Reworking a 64-Residue Minibinder Against a Large Polyvalent Protein Associated Domain

The target is a large polyvalent protein associated domain-containing protein from Erwiniaceae, a family of bacteria; the sequence shown may be one domain of it. Every structure and every outcome here is computed, and nothing has been measured in a laboratory.

Target sequence: MIQRSQGRQVVSHIRKDLKIEFPGVKFSVKKQSIDSISINWTNGPTEKEVRRIIVKYSSDFVEIKYIFTDRHYSDVMKRKAVEMIIRKFGRYLDGEEITLERFNKGELYHVGQVYFRHGQGVQGEIKATLENMKE

The site combines a strand, Tyr66 to Asp70, with a neighboring helix that carries Glu47, Arg51, Ile54 and Ser58. Tyr66, Ile67 and Phe68 offer greasy and aromatic surface, while Arg51, Lys65, Asp70 and Glu131 supply charge around it. Gln32 lies on another strand.

The binder is a minibinder. Its residues 4 to 6 form a strand that pairs with the target's strand, and its first and third helices supply most of the other contacts.

Starting design: GPVQILNRREMPEALEKDHALVREKAKSPEIRRQADEQAALYRKYGNPNYFVEFMDAVEEQRAE

Co-folded model of the target and the binder:
Amino acid sequence: MIQRSQGRQVVSHIRKDLKIEFPGVKFSVKKQSIDSISINWTNGPTEKEVRRIIVKYSSDFVEIKYIFTDRHYSDVMKRKAVEMIIRKFGRYLDGEEITLERFNKGELYHVGQVYFRHGQGVQGEIKATLENMKE
Amino acid sequence: GPVQILNRREMPEALEKDHALVREKAKSPEIRRQADEQAALYRKYGNPNYFVEFMDAVEEQRAE
């Protein structure tokens, strides 16, 4: 009963805002705990685009302390990002093959580190590519 | 206070910052151990509930 007060109202408002701004994208908006909300989606808009819509909920509520966003990527989208990186840097860098399988296993952090300012090698570059890709 | 909006990269950054502070400033070994346990659970499983439980422990330590 009390749980459907402010927190559930915020969940409902977020769902409506996201449906208006990103029709056709399926968002999971749920209470994560008594004081947090979790927003999950696959592909769709970037996290930056979603944050721009929901930032208005960051300063007005007493019962909610956190809103978590978590964008997931399909294998198709991850493969596209890997292929974009291969197109830029080649299938091999520092003698290491760049593949989706290795990206999924987290095996590309050391590959090409001197070429990327973030220090996470090809692994980080693929992540950054995904973060900027729209569906 | 204001609601924090955190994505997949920002949660571990916030956790590591607060965990370092708790380990340095913990009022008792028990509080330090509790924070270590909750942080380890978050790092192992990545579930936001463990992040919230960790932050609740940190907030409880500061409130005293």
């Amino acid at each position: 009963m009390i749980q459907r007060s402010q927190g559930r109202q915020v969940v409902s408002h977020i769902r409506k805002d996201l449906k208006i701004e990103f029709p056709g994208v399926k968002f999971s908006v749920k209470k994560q705990s008594i004081d947090s909300i979790s927003i999950n989606w696959t592909n769709g808009p970037t996290e930056k685009e979603v944050r721009r819509i929901i930032v208005k909920y960051s300063s007005d509520f007493v019962e909610i302390k956190y809103i978590f966003t978590d964008r997931h990527y399909s294998d198709v989208m991850k493969r596209k990002a890997v292929e974009m990186i291969i197109r830029k840097f080649g299938r091999y860098l520092d003698g290491e093959e760049i593949t989706l399988e290795r990206f999924n296993k987290g095996e590309l952090y050391h590959v090409g580190q001197v070429y990327f300012r973030h220090g996470q090698g090809v692994q980080g570059e693929i992540k950054a590519t995904l973060e900027n890709m729209k569906e | 206070g204001p609601v924090q909006i955190l994505n997949r990269r920002e949660m571990p950054e916030a956790l590591e910052k607060d965990h370092a502070l708790v380990r340095e400033k913990a009022k008792s070994p028990e509080i330090r151990r509790q924070a270590d346990e909750q942080a380890a659970l978050y790092r192992k499983y990545g579930n936001p509930n463990y992040f919230v439980e960790f932050m609740d422990a940190v907030e409880e330590q500061r409130a005293e």

All mutations below are in the binder, and each step starts from the best design so far.

Step 1. The mutations are Val3Ile/Phe51Thr. Val3, in a loop, shares a backbone-to-backbone hydrogen bond with the target's Ser58 and packs against Ile64, Lys65 and Ile67, among others. Phe51, on the third helix, packs on the target's Tyr66 and Phe68. The modelled interface deteriorates sharply, and the starting design remains the best. The model finds no dependable placement for the variant, so no new contacts can be read. Threonine is much smaller than phenylalanine and not aromatic, so lost packing is a plausible cause, but isoleucine may contribute.

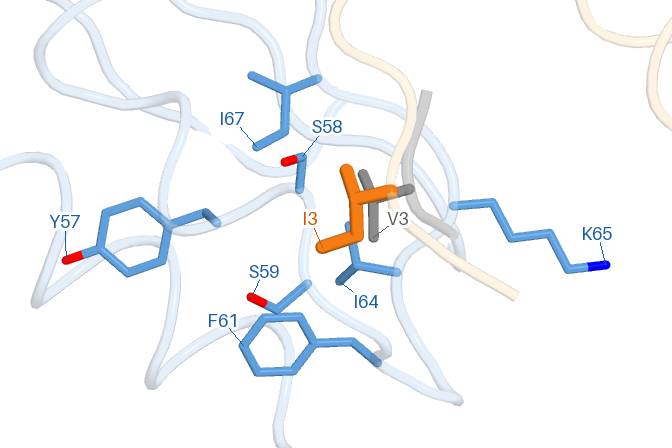
Val3Ile in close-up, with the old side chain gray, the new one orange and target residues including Ser58, Ile64 and Lys65 blue. Here and below, any dashes link polar atoms that lie close in one sampled model; a bond that most other predictions lack is treated as absent in the text.

Step 2. The mutations are Leu6Gly/Glu10Arg/Glu59Gln. Leu6 packs on the target's Tyr66 and Phe68 while its backbone pairs with Ile67 and Thr69. Glu10 forms a salt bridge with the target's Arg51, and Glu59 forms one with Lys65. The variant is a much poorer predicted binder and is set aside. Its position on the target is left undefined. Arginine at position 10 would bring like charge towards Arg51, which may be part of the trouble; the three changes cannot be separated.

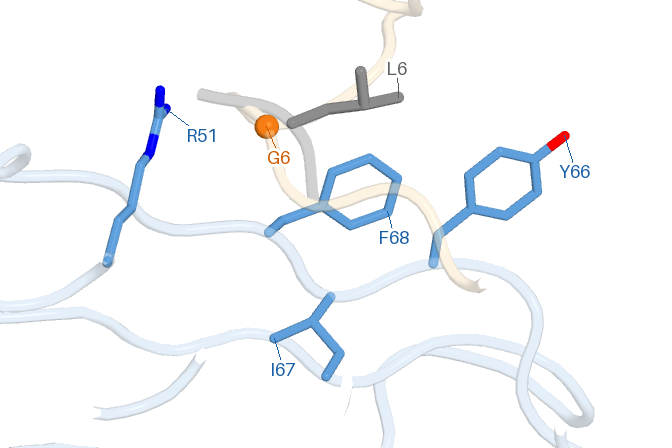
Leu6Gly in close-up, with the target's Arg51, Tyr66, Ile67 and Phe68.

Step 3. The mutations are Leu6Ile/Asn7Met/Glu10Ile. Leu6 and Glu10 have the roles just described, and Asn7 only grazes the target's Glu47, Arg51 and Thr69. Again the modelled interface deteriorates by a large margin, so the starting design stands. No reliable arrangement emerges from which to read contacts. Isoleucine at position 10 has no charge to offer Arg51, a likely loss, though the other two mutations may share the blame.

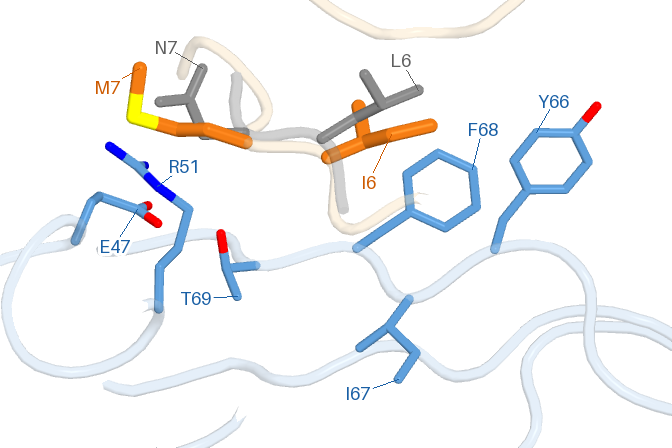
Leu6Ile and Asn7Met in close-up, with target residues including Glu47, Arg51, Tyr66 and Phe68.

Step 4. The mutations are Val3Glu/Asn7Gln/Arg9Asn. Val3 sits against the target's Ser58 to Ile67 region, Asn7 makes only slight contact, and Arg9, on the first helix, forms a salt bridge with the target's Glu131. The result is a far poorer predicted binder, and the best design so far is unchanged. The model cannot place this variant with confidence. Asparagine is neutral and cannot replace arginine's charge pairing with Glu131, which may matter here, as may the charge introduced at position 3.

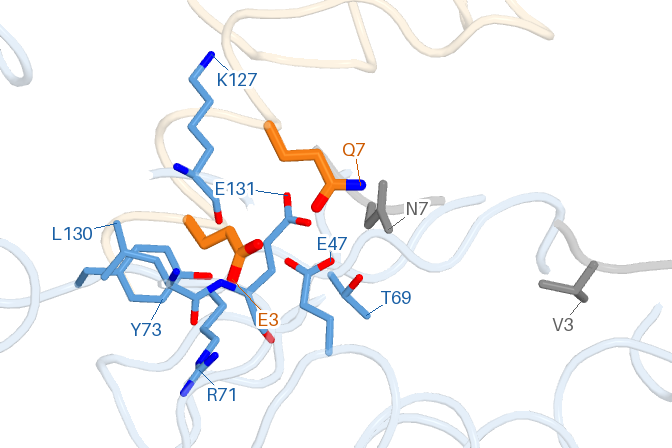
Val3Glu and Asn7Gln laid onto the earlier design's pose, with target residues including Glu47, Thr69 and Glu131.

Step 5. The mutations are Pro2Leu/Leu6Gln. Pro2, in the opening loop, lies loosely near the target's Ser58, Ser59 and Lys65. Leu6 packs on Tyr66 and Phe68. The modelled interface becomes much worse, and the pair is not kept. What the new side chains would touch remains unknown. Glutamine is polar where leucine met aromatic surface, so a poorer match at position 6 is a reasonable inference, with leucine at position 2 untested on its own.

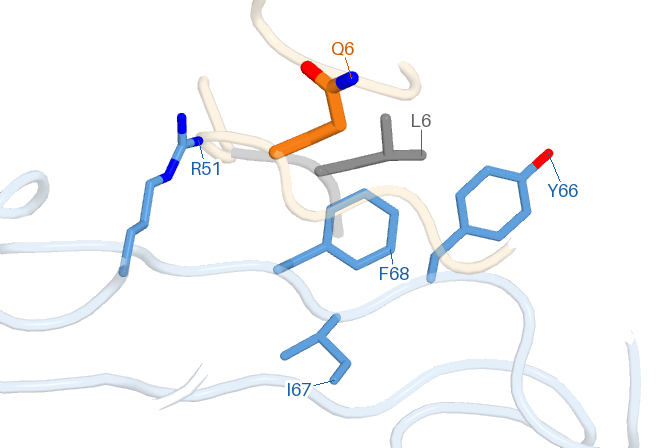
Leu6Gln in close-up, with the target's Arg51, Tyr66, Ile67 and Phe68.

Step 6. The mutations are Leu6Ile/Glu59Asp. Both are modest: one greasy side chain replaces another at the aromatic patch, and one acid replaces another opposite the target's Lys65. Even so, this is a far poorer predicted binder, and the starting design is retained. There is no trustworthy pose to compare. Aspartate keeps the negative charge but is shorter than glutamate, so it may reach Lys65 less well; the isoleucine could equally be responsible.

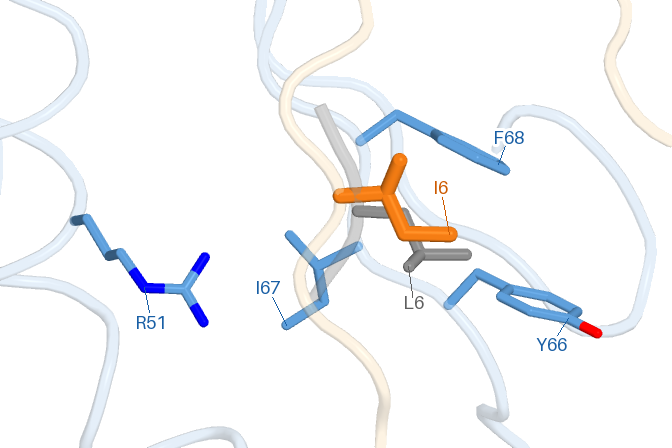
Leu6Ile in close-up, with the target's Arg51, Tyr66, Ile67 and Phe68.

Step 7. The mutations are Pro2Thr/Glu10Trp. Pro2 has only loose contact with the target's serines 58 and 59, whereas Glu10 holds its salt bridge with Arg51. The outcome is a large drop in the modelled interface, and neither mutation is carried forward. The new contacts cannot be determined. Tryptophan is bulky and uncharged, so it cannot stand in for glutamate's charge opposite Arg51; that is the likelier cause, though not an isolated one.

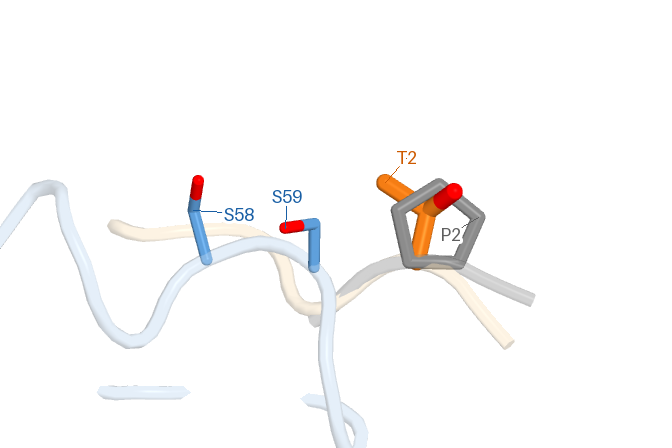
Pro2Thr in close-up, with the target's Ser58 and Ser59.

Step 8. The mutations are Arg8Ala/Phe51Arg. Arg8, in the loop before the first helix, forms a salt bridge with the target's Asp70, and Phe51 packs on Tyr66 and Phe68. Predicted binding falls steeply, leaving the starting design in place. The model offers no firm view of the altered interface. Alanine removes the charge that met Asp70, and arginine removes an aromatic ring; either loss could plausibly weaken the predicted fit.

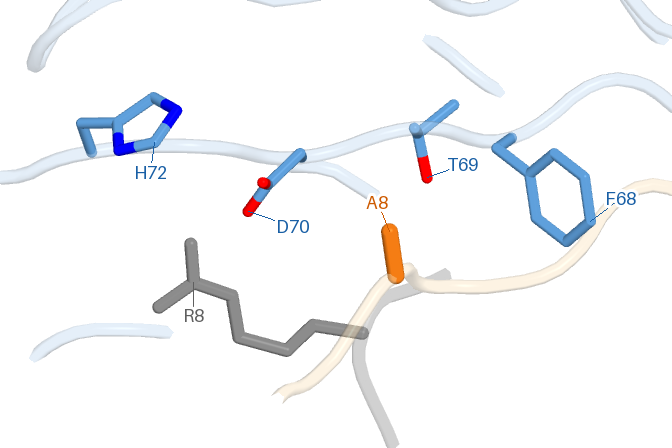
Arg8Ala in close-up, with the target's Phe68, Thr69, Asp70 and His72.

Step 9. The mutations are Gly1Trp/Val3Arg. Gly1 is only just within reach of the target's Phe61. Val3 packs on several residues, Lys65 among them. This variant, too, is a much poorer predicted binder and is dropped. Its contacts are unresolved. Arginine near the target's Lys65 places like charges close together, a possible reason, but a large tryptophan arrives at the same time.

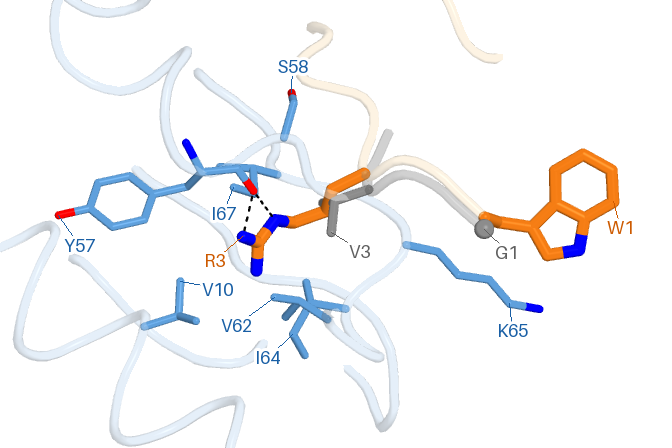
Val3Arg and Gly1Trp in close-up, with target residues including Tyr57, Ser58, Ile64 and Lys65.

Step 10. The mutations are Val3Phe/Ile5Val/Asn7Met. Val3 packs around the target's Ser58 and Lys65. Ile5 packs on Arg51, Ile54, Ser58 and Ile67, and its backbone hydrogen-bonds to Arg51. Asn7 adds little contact. The modelled interface deteriorates greatly, and the starting design is still the best. No pose is clear enough to show what replaces the old contacts. All three new side chains are nonpolar, so a mismatch of size is a better guess than one of polarity.

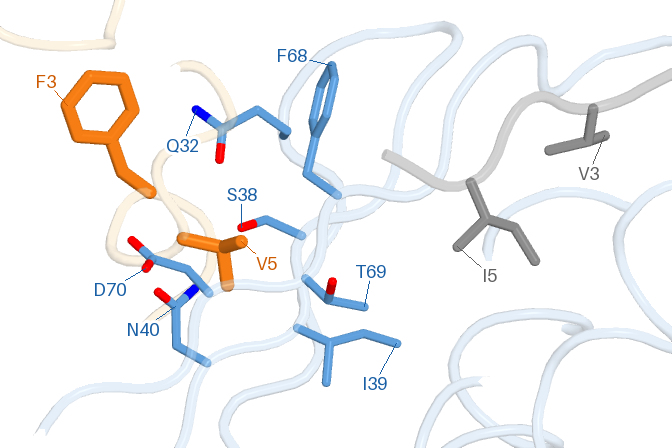
Val3Phe and Ile5Val laid onto the earlier design's pose, with target residues including Gln32, Phe68 and Asp70.

Step 11. The mutations are Gly1Gln/Arg9Lys/Gln38Gly. Gly1 lies at the edge of contact with the target's Phe61, Arg9 forms a salt bridge with Glu131, and Gln38, on the second helix, has no lasting contact with the target. The modelled interface improves by a large margin, and all three mutations are carried forward. Gln1 and Gly38 have no steady target contact, and Lys9 sits only loosely by Glu131. Elsewhere, the binder's Glu59 now packs on the target's Lys65 and hydrogen-bonds to Tyr66. Those gains may help, but they do not show which mutation matters.

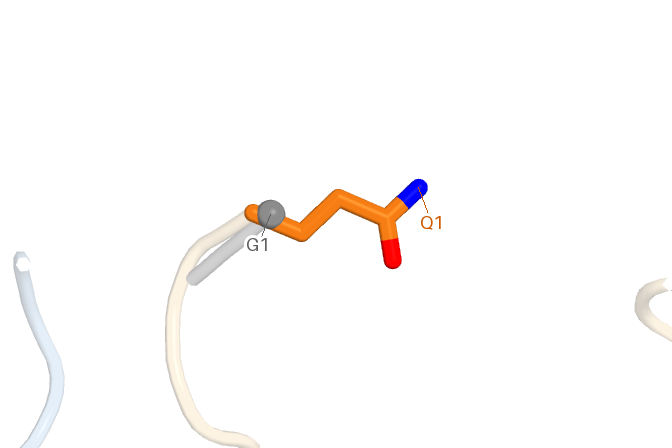
Gly1Gln in close-up, with no target residue near enough to be drawn.

Step 12. The mutations are Glu13Arg/Ala14Gln. Both positions are on the first helix, and neither old side chain has a steady partner on the target. The variant is a better predicted binder, a clear gain though not a large one, and it becomes the best design so far. Arg13 and Gln14 make no steady target contact either. The contacts therefore do not explain the gain.

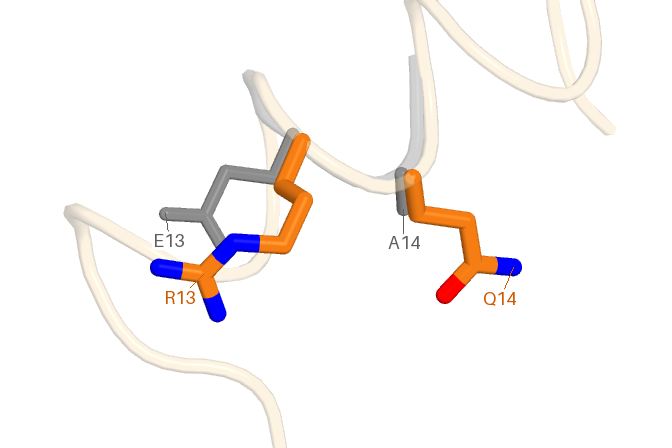
Glu13Arg and Ala14Gln in close-up, with no target residue near enough to be drawn.

Step 13. The mutations are Arg8Lys/Pro48Trp/Asn49Asp. Arg8 packs on and pairs with the target's Asp70, Pro48 packs on Gln32 and Phe68, and Asn49 hydrogen-bonds to Gln32. The modelled interface deteriorates strongly, so the design from step 12 stays. Lys8 keeps the salt bridge, and Trp48 spreads onto Ser38 and Asp70 as well. Asp49, however, loses the hydrogen bond to Gln32. That is the visible loss and may contribute; the wider contact of tryptophan evidently does not compensate.

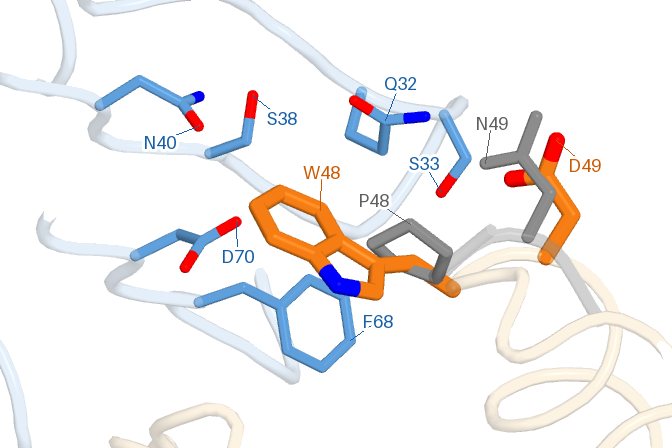
Pro48Trp and Asn49Asp in close-up, with target residues including Gln32, Ser38, Phe68 and Asp70.

Step 14. The mutations are Lys9Arg/Met11Ile/Arg13Glu. Lys9 now forms a salt bridge with the target's Glu131, Met11 packs on Phe68, and Arg13 touches nothing steadily. The result is a poorer predicted binder, plainly but not drastically, and the mutations are not kept. Arg9 preserves the salt bridge, Ile11 still packs on Phe68, and the binder's Leu6 even gains packing on Tyr66. The listed contacts give no reason for the decline.

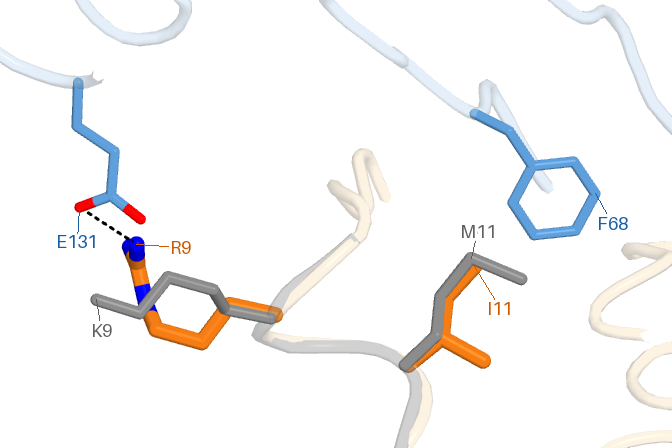
Lys9Arg and Met11Ile in close-up, with the target's Phe68 and Glu131.

Step 15. The mutations are Gln4Ile/Asn47Ser/Met55Glu. Gln4 pairs through its backbone with the target's Lys65 and Ile67 and packs on Tyr66. Asn47 lightly meets Gln32, and Met55 packs on Tyr66. The modelled interface collapses, and the step 12 design is retained. The variant's placement is too uncertain to describe. Glutamate puts a charge where methionine gave nonpolar packing, a likely but unisolated cost.

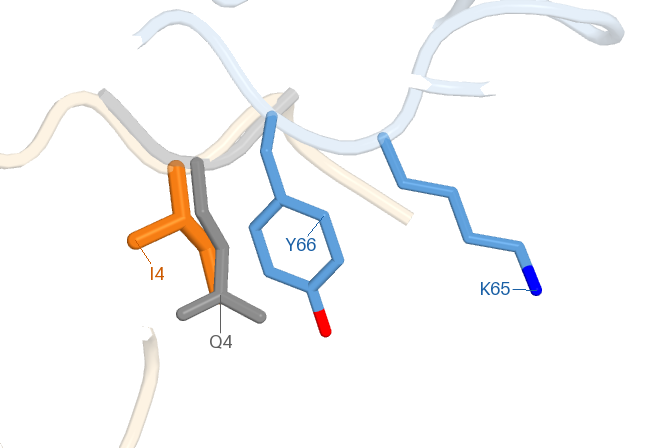
Gln4Ile in close-up, with the target's Lys65 and Tyr66.

Step 16. The mutations are Lys17Glu/Pro48Lys. Lys17, on the first helix, has no steady target contact, while Pro48 packs on the target's Gln32 and Phe68. This is a poorer predicted binder by a moderate margin, and the best design so far does not change. Lys48 keeps the packing and adds a salt bridge with Asp70, but the binder's Phe51 no longer packs on Tyr66. That lost aromatic contact may outweigh the added charge pair.

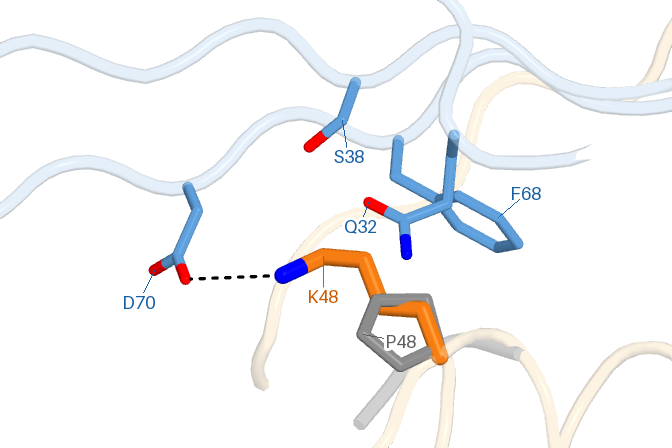
Pro48Lys in close-up, with the target's Gln32, Ser38, Phe68 and Asp70.

Step 17. The mutations are Val3Arg/Phe51Tyr/Val52Glu. Val3 packs near the target's Lys65, and Phe51 and Val52 both pack on Tyr66 and Phe68. Predicted binding worsens greatly, and none of the three is adopted. The model gives no stable picture of the new contacts. Glutamate at position 52 would set a charge against aromatic surface, a plausible fault, although arginine at position 3 and tyrosine's added hydroxyl remain possible contributors.

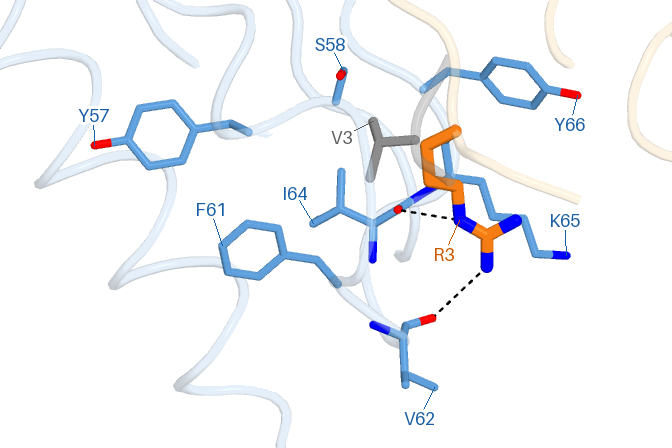
Val3Arg in close-up, with target residues including Ser58, Ile64, Lys65 and Tyr66.

Step 18. The mutations are Ile5Met/Arg8Pro/Glu10Gln. Ile5 packs on the target's Arg51, Ile54 and Ile67, Arg8 pairs with Asp70, and Glu10 pairs with Arg51. The variant is a far poorer predicted binder, and the step 12 design is kept. Its pose is not defined well enough to assign contacts. Proline and glutamine are both uncharged, so the likely loss of two salt bridges offers a simple explanation, with methionine's effect unknown.

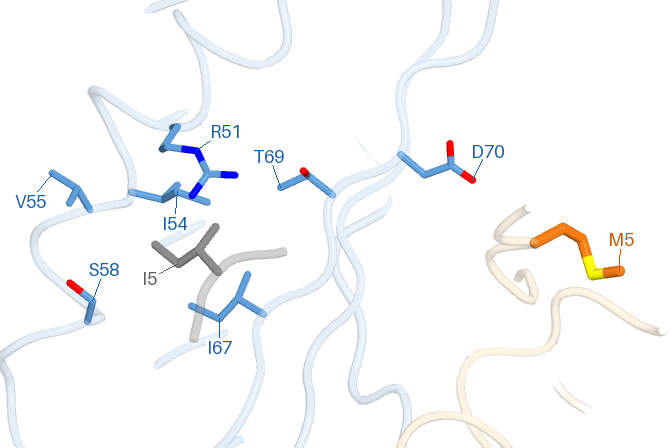
Ile5Met laid onto the earlier design's pose, with target residues including Arg51, Ile54, Ile67 and Asp70.

The overall best is the design from step 12, which carries Gly1Gln/Arg9Lys/Glu13Arg/Ala14Gln/Gln38Gly and is a far better predicted binder than the starting design.

Final design: QPVQILNRKEMPRQLEKDHALVREKAKSPEIRRQADEGAALYRKYGNPNYFVEFMDAVEEQRAE

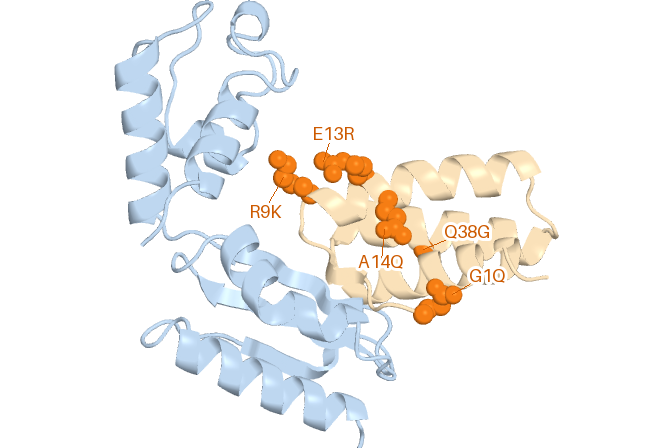
The whole final complex, with the target pale blue, the binder pale orange and the side chains changed from the start shown as orange spheres.

What this target wants from a binder

The predictions favor a strand at binder positions 4 to 6 that pairs with the target's Lys65, Ile67 and Thr69. Val3, Ile5 and Leu6 are best left as they are: every replacement tried there came with a large predicted loss, even when the new side chain was also greasy. Each had companion mutations, so the sensitivity of any single position is likely rather than proven.

On the third helix, the predictions favor nonpolar side chains at 51, 52 and 55 against the target's Tyr66 and Phe68, with phenylalanine at 51. Pro48 and Asn49 also look worth keeping, since bulk or positive charge at 48 did not help in the combinations tried.

Charge should match its partner: positive at 8 for Asp70 and at 9 for Glu131, negative at 10 for Arg51 and at 59 for Lys65. Lysine keeps the pairing at position 8, and it occupies position 9 in the final design. At 59, glutamate is favored over the shorter aspartate, again with doubt. The predictions advise against neutral or reversed charge at these positions, and against charge at 3, 51, 52 or 55.

Finally, positions away from the interface deserve attention. The gains came with mutations at 1, 9, 13, 14 and 38, mostly without steady target contact, and the contacts do not show why.